# Designing a minibinder against a HicB-like antitoxin

The target is the HicB-like antitoxin of toxin-antitoxin system domain-containing protein from Microvirga aerophila.

Target sequence: METIRLIVEKITLGEETAARVWSPDCSGLGIIAKSHEEAVTLANRAVADLRKSRGQDRPYETVVLRSTSDLSRRRRPGPQPLHR

Starting binder: DELHRRFSEAQYYALRSLIPEIRRDVRRTGRVNRTVTVPVRDPQGNEIPVRLTIELIEPLSPGGPRALFRVTARAPGEEPVVQLFKLSREELQ

Predicted starting complex, target first:
């Protein structure tokens, strides 16, 4: 059983929030959708399509992992790293 | 990879901007296979010509709410990046 990690990131597109999905285990996956649920649904379909086009027929499962990035540097707890 | 993130964003914006053309293709032939080239800036500031291919994968079914599209981004020396989008009946009609 092969495990495909789907990394979901919250991103900003203009003034809107969206979800991006990529995978360290399935190259060439790059989903953006307006909701987490839709992004994961589309990503699962894209993984299946990519694997089929590559002749990859081993059984697999996908695992959803949320990637949280703190884009607000002003909210960092603790000491700030030195600049320069 | 930050470059591939930028490819995904280019796919998103390009698809959204081409909805009128996609709608016309669907109405006229029921098929969509369009290629456009857009500039994408890499993290070093260079512009890369990225070829986007837009394909209709699953058309609207009778009574179905959305059609499925695939947008593939290709650039020299880069692995293709695949994006999927669903467009509603209202967007396509």
């Amino acid at each position: 059983m092969e495990t495909i990690r789907l990394i979901v990131e919250k991103i900003t597109l203009g003034e809107e929030t969206a979800a991006r999905v990529w995978s360290p285990d399935c190259s060439g996956l790059g989903i953006i959708a307006k909701s987490h649920e839709e992004a994961v649904t589309l990503a699962n379909r894209a993984v299946a399509d990519l694997r089929k086009s590559r002749g990859q027929d081993r059984p697999y499962e996908t695992v959803v992992l949320r990637s949280t990035s703190d884009l607000s540097r002003r909210r960092r707890p603790g000491p700030q790293p030195l600049h320069r | 990879d930050e470059l591939h993130r930028r490819f995904s964003e280019a796919q998103y914006y390009a698809l959204r901007s081409l909805i009128p053309e996609i709608r016309r293709d669907v109405r006229r032939t029921g098929r969509v296979n369009r290629t456009v080239t857009v500039p994408v800036r890499d993290p070093q500031g260079n512009e890369i010509p990225v070829r986007l291919t837009i394909e209709l994968i699953e058309p609207l079914s009778p009574g179905g709410p959305r059609a499925l599209f695939r947008v593939t981004a290709r650039a020299p020396g880069e692995e293709p990046v695949v994006q999927l989008f669903k467009l509603s009946r209202e967007e396509l009609q």

Every structure and every shift in binding here is a computed prediction, unconfirmed by measurement.

## Design 1

Problem: What happens when the binder takes S to Q at position 8 in helix 1, plus V to L at position 82 and Q to V at position 83 in strand 4?

Solution: It ranks far worse than its parent, the starting binder. Position 8 trades its contacts with target G30 and I32 for a hydrogen bond to target R20. Valine cannot replace Q83's hydrogen bond to the target's I32 backbone, although L82 keeps its backbone pairing. Either loss could matter.

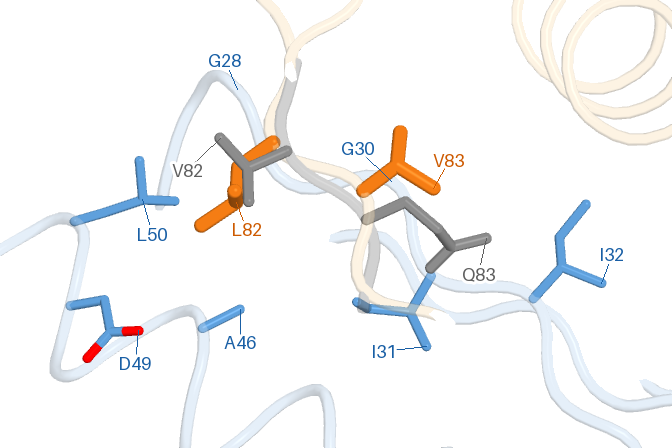
V to L at position 82 and Q to V at position 83 (old side chains gray, new orange), near target G30, I32 and L50 (blue). Only one of the repeated predictions is pictured each time, with dashes for its possible hydrogen bonds; only those that persist from model to model count as bonds in the text.

## Design 2

Problem: How does V to T at position 81, in strand 4, fare?

Solution: This ranks far worse. Valine only grazes the target's G28 to G30 loop; threonine settles against target G28, while binder L68 and E79 lose packing. A hydroxyl replacing a methyl may disturb how the strand sits.

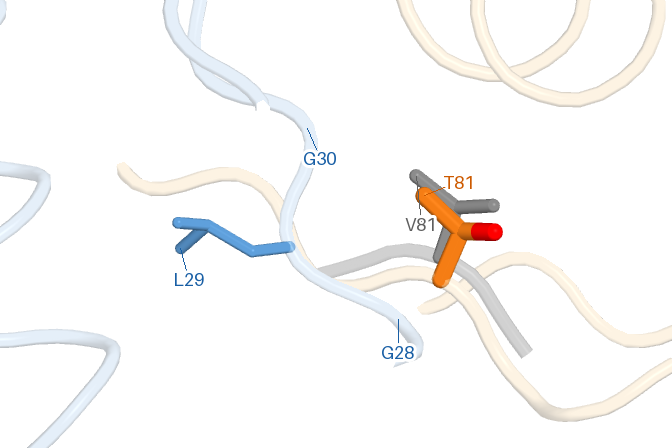
V to T at position 81, beside target G28, L29 and G30.

## Design 3

Problem: What follows from three loop substitutions: D to S at position 1, Q to D at position 44 and P to A at position 62?

Solution: The design ranks better and becomes the parent. Position 1 still just brushes target R20, the other two make no lasting contact, and binder S8 loses packing against target G30. These contacts do not explain the gain.

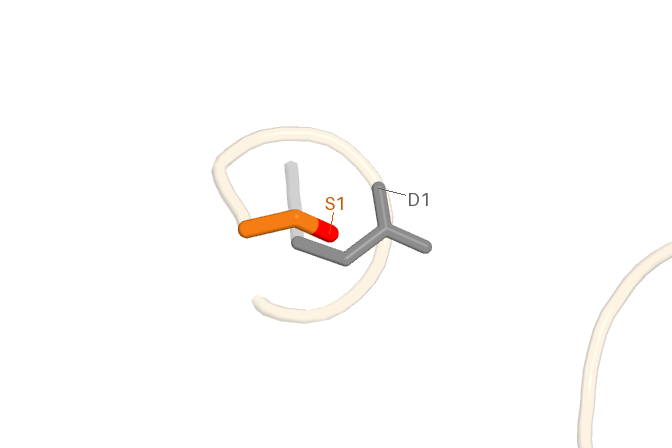
D to S at position 1, with no target residue close enough to draw.

## Design 4

Problem: Does R to T at position 66, in strand 3, matter?

Solution: It ranks about the same, so the parent stays. The salt bridge to target E38 disappears, suggesting that this charge pair contributes little.

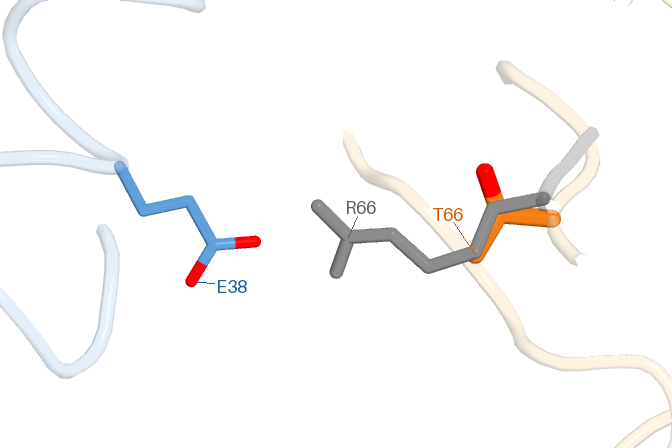
R to T at position 66, with target E38.

## Design 5

Problem: What about Q to N at position 11, shortening a helix 1 side chain?

Solution: The result ranks far worse. A faint contact with target G30 vanishes, as does binder S8's hydrogen bond to that glycine. Binder L68 and L84 lose packing too, while H4 meets target W22, so the helix may have shifted.

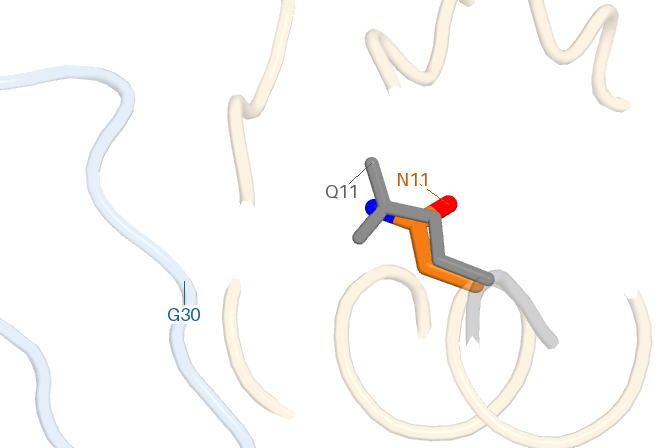
Q to N at position 11, with target G30.

## Design 6

Problem: How does strand 4 respond to V to H at position 82?

Solution: Histidine ranks worse. Both residues pair with the backbone of target G28 and G30 and lean on target L50. With contacts unchanged, valine's advantage may lie in its hydrophobicity and preference for strands.

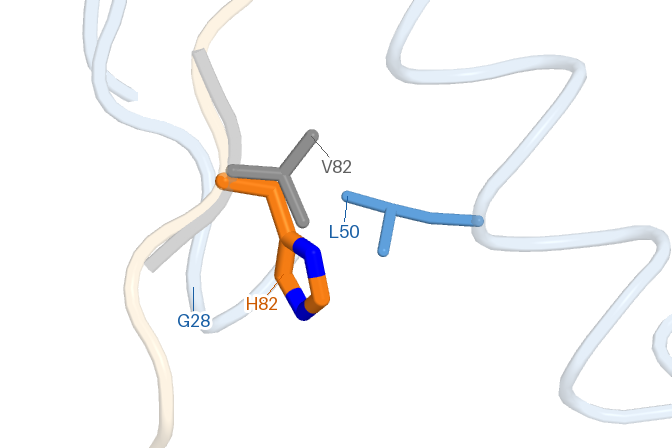
V to H at position 82, near target G28 and L50.

## Design 7

Problem: What comes of E to Y at position 58 in strand 2, P to F at position 80 in a loop, and V to T at position 81?

Solution: The combination ranks far worse, and no reliable binding pose emerges. Tyrosine cannot form E58's salt bridge with target R45, but T81, already damaging in design 2, could be explanation enough.

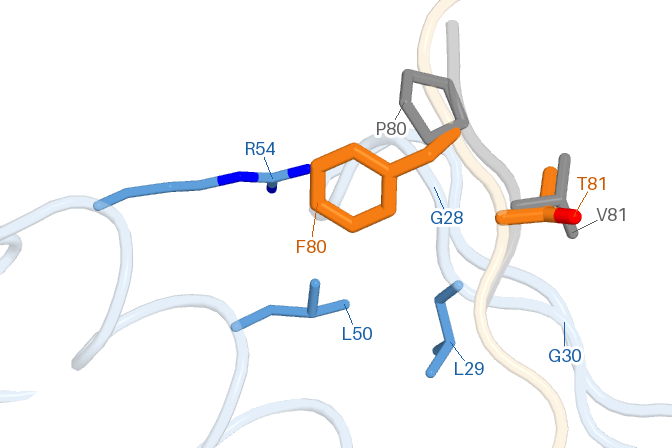
P to F at position 80 and V to T at position 81, near target G28, L50 and R54.

## Design 8

Problem: Where do T to V at position 37 in strand 1 and two loop substitutions, A to P at position 62 and P to E at position 76, lead?

Solution: They rank worse. None holds a target contact before or after, so the cause may lie in the binder's own fold.

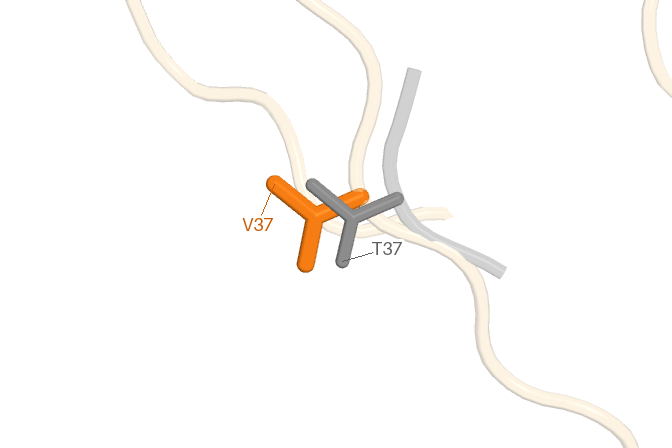
T to V at position 37, with no target residue close enough to draw.

## Design 9

Problem: What if S to N at position 8 joins R to H at position 66 and R to M at position 70, both in strand 3?

Solution: This design ranks far worse. N8 keeps the bond to target G30 and adds one to target R20. However, the arginines near target E38 and D49 are gone, and binder L84 leaves target L42. An extra hydrogen bond guarantees nothing.

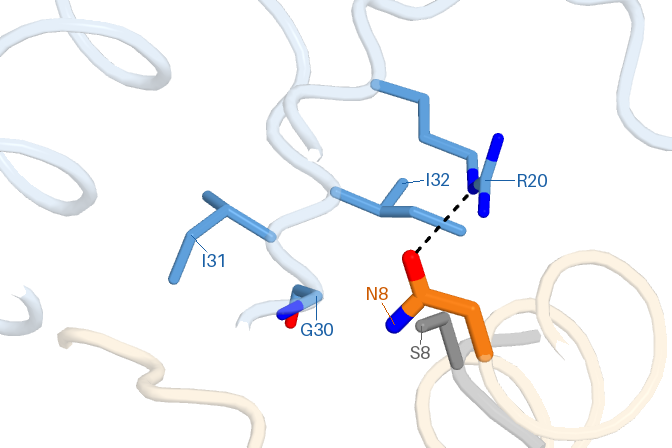
S to N at position 8, among target R20, G30 and I32.

## Design 10

Problem: How do S to R at position 8 and Y to F at position 13, both in helix 1, fare with R to V at position 66?

Solution: They rank far worse, leaving the binder's placement uncertain. In the parent, Y13 rests on target L13 and S8 on target I32. Since losing R66 is tolerated in design 4, crowding by R8 is a plausible, unproven cause.

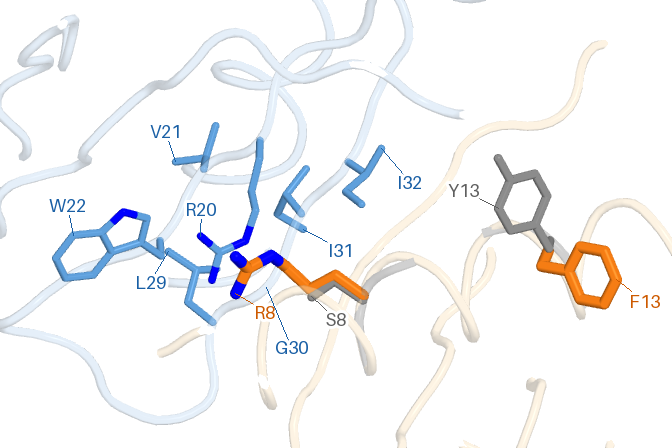
Y to F at position 13 and S to R at position 8, overlaid on the parent's pose near target R20, W22 and I32.

## Design 11

Problem: What does F to Q at position 85, in strand 4, do?

Solution: It ranks better, giving a new parent. Phenylalanine skims target I32, and glutamine skims target L42. Binder Q83 moves its hydrogen bond from the backbone of target I32 to that of G30, and packing on target I31 is lost. A polar residue may suit this strand edge, though the contacts leave the reason open.

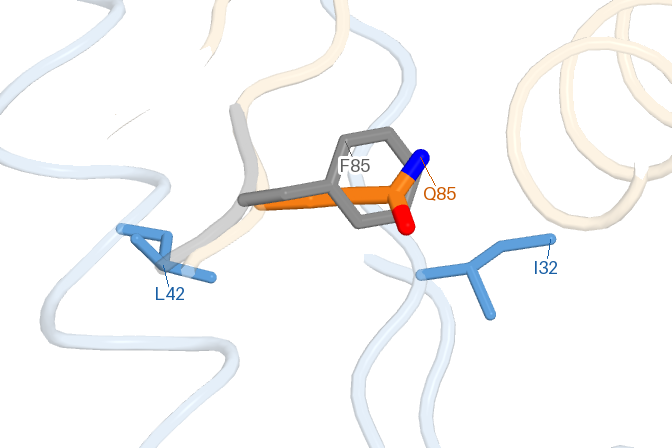
F to Q at position 85, with target I32 and L42.

## Design 12

Problem: What results from S to D at position 1, R to Y at position 66 and, in strand 4, K to M at position 86?

Solution: The ranking is essentially unchanged, and the parent stays. M86 keeps contact with target L42 and reaches target E38, which loses its salt bridge. Binder H4 gains hydrogen bonds while S8 loses its own, so the effects may cancel.

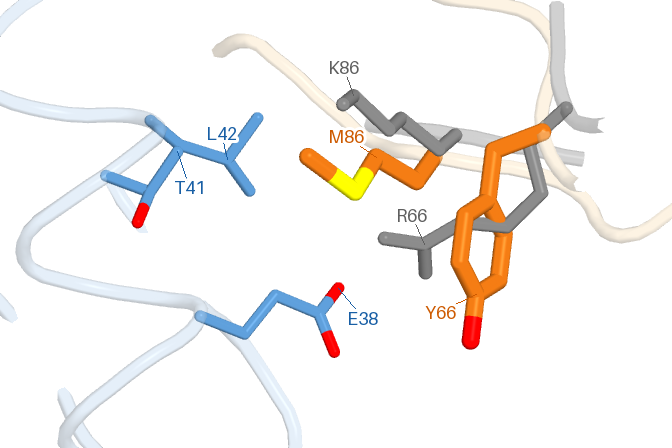
K to M at position 86 and R to Y at position 66, near target E38, T41 and L42.

## Design 13

Problem: How about I to R at position 19 in helix 1, T to I at position 37 and K to E at position 86?

Solution: Together they rank far worse. E86 forms a salt bridge with target R45 but sits near the like charge of target E38, which loses its bridge to binder R66. Positions 19 and 37 stay off the interface, yet could affect the fold.

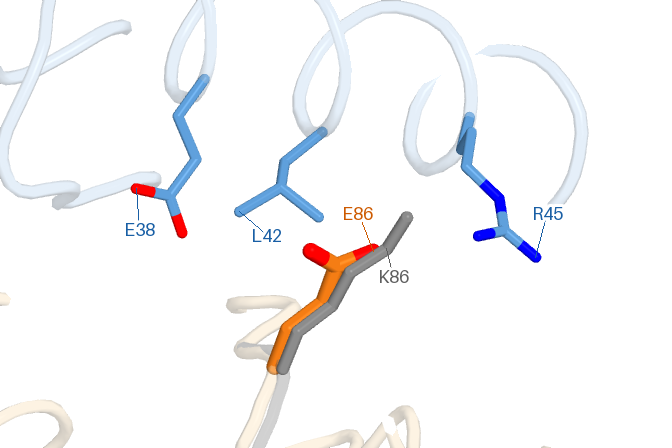
K to E at position 86, near target E38, L42 and R45.

## Design 14

Problem: What if strand 4 takes V to Y at position 81, V to L at position 82 and L to I at position 84?

Solution: The design ranks worse. Y81 hydrogen-bonds to the target's L29 backbone and L82 reaches target A46. But binder positions 84 and 86 both lose target L42, and S8 loses its bond to target G30, which may outweigh the gains.

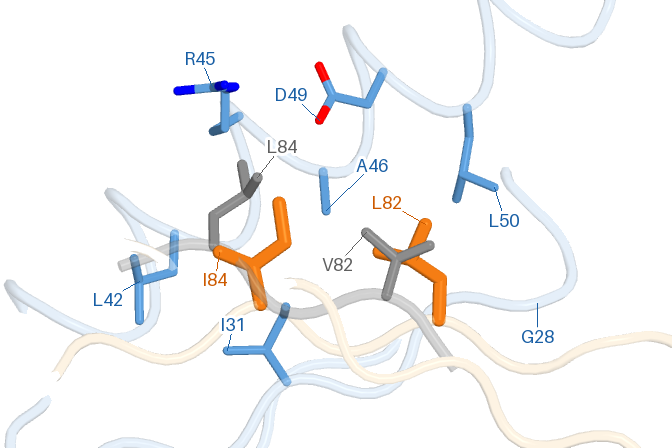
V to L at position 82 and L to I at position 84, near target L42, A46 and L50.

## Design 15

Problem: How do H to N at position 4 and L to F at position 15, both in helix 1, combine with K to E at position 86?

Solution: This set ranks better and is carried forward. Where H4 only grazes target R20, the amide of N4 hydrogen-bonds to it and to the target's L29 backbone. Binder S8 also bonds to target R20, while F15 makes no lasting contact. E86 again lies near target E38, so it cannot by itself account for design 13. The new polar network may drive the gain, but no substitution is isolated.

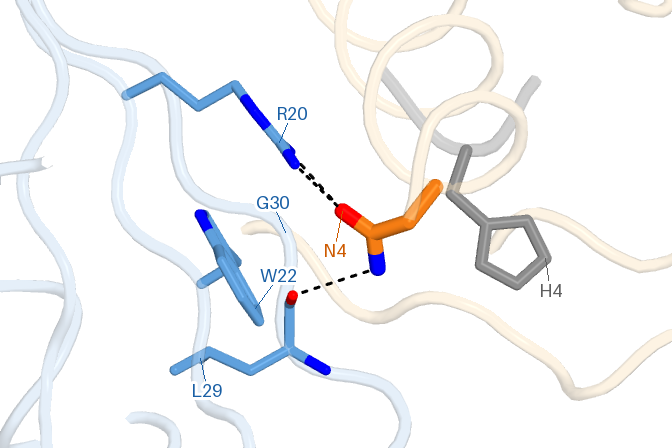
H to N at position 4, near target R20, W22 and L29.

## Design 16

Problem: What follows from R to D at position 5 in helix 1, S to Y at position 8 and V to T at position 82?

Solution: The trio ranks far worse, with no dependable pose. Tyrosine may be too large for serine's place against target G30 and I32. R5's packing on target R20 and V82's on target L50 may also suffer.

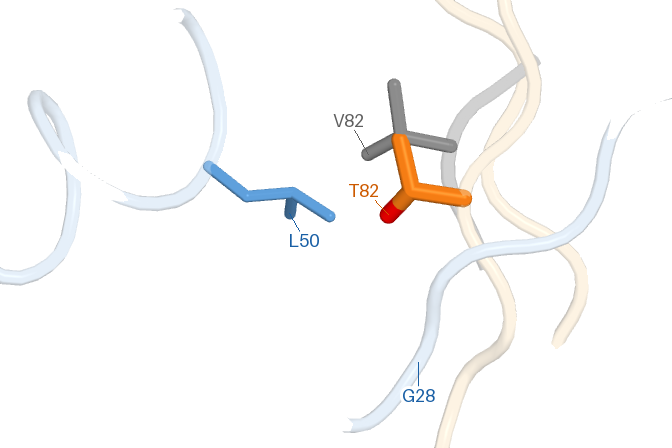
V to T at position 82, with target G28 and L50.

## Design 17

Problem: Where do Y to S at position 12 in helix 1, P to G at position 80 and V to L at position 82 leave the binder?

Solution: It ranks far worse and cannot be placed with confidence. Serine lacks the ring that covers target L13 and I32, and glycine may loosen the loop before strand 4. The contribution of L82, at the site facing target L50, cannot be separated.

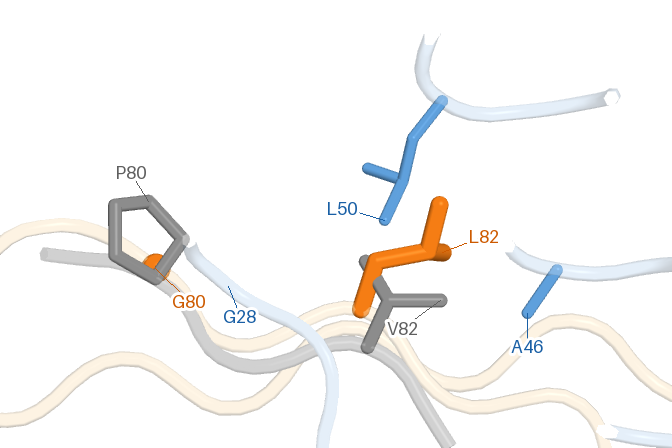
V to L at position 82 and P to G at position 80, overlaid on the parent's pose near target G28, A46 and L50.

## What the target wants

The best overall is design 15, which ranks far better than the start and has a confidently predicted interface.

Final binder: SELNRRFSEAQYYAFRSLIPEIRRDVRRTGRVNRTVTVPVRDPDGNEIPVRLTIELIEPLSAGGPRALFRVTARAPGEEPVVQLQELSREELQ

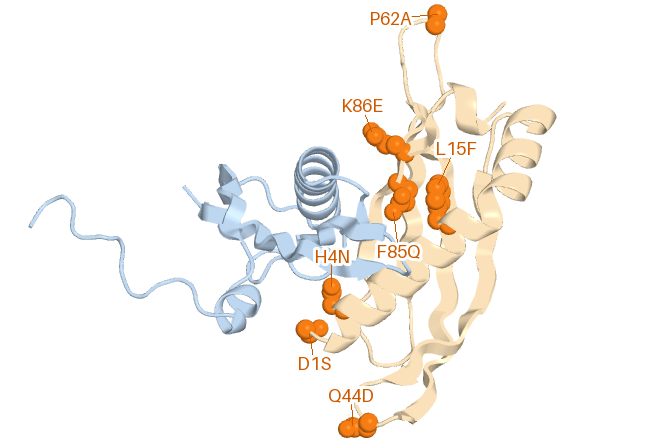
The final complex, with the target pale blue, the binder pale orange and side chains differing from the start as orange spheres.

The predictions favor a binder strand that pairs with the backbone of target G28 and G30. Valine suits binder positions 81 and 82, L84 lies against target L42, R45 and A46, and glutamines 83 and 85 bond to the target's backbone. Alongside, binder E58 pairs with target R45, and E79 bonds to target S27.

In helix 1, they favor small polar residues, N4 and S8, bonding to target R20 and the L29 and G30 backbone, while binder E9, Y12 and Y13 cover the target's L13 and I32 patch. The salt bridge from binder R66 appears dispensable.

They disfavor N11, T81 and H82 in the binder, each tested alone. Larger residues at position 8 and leucine at 82 also always rank worse, though they appear only alongside other substitutions.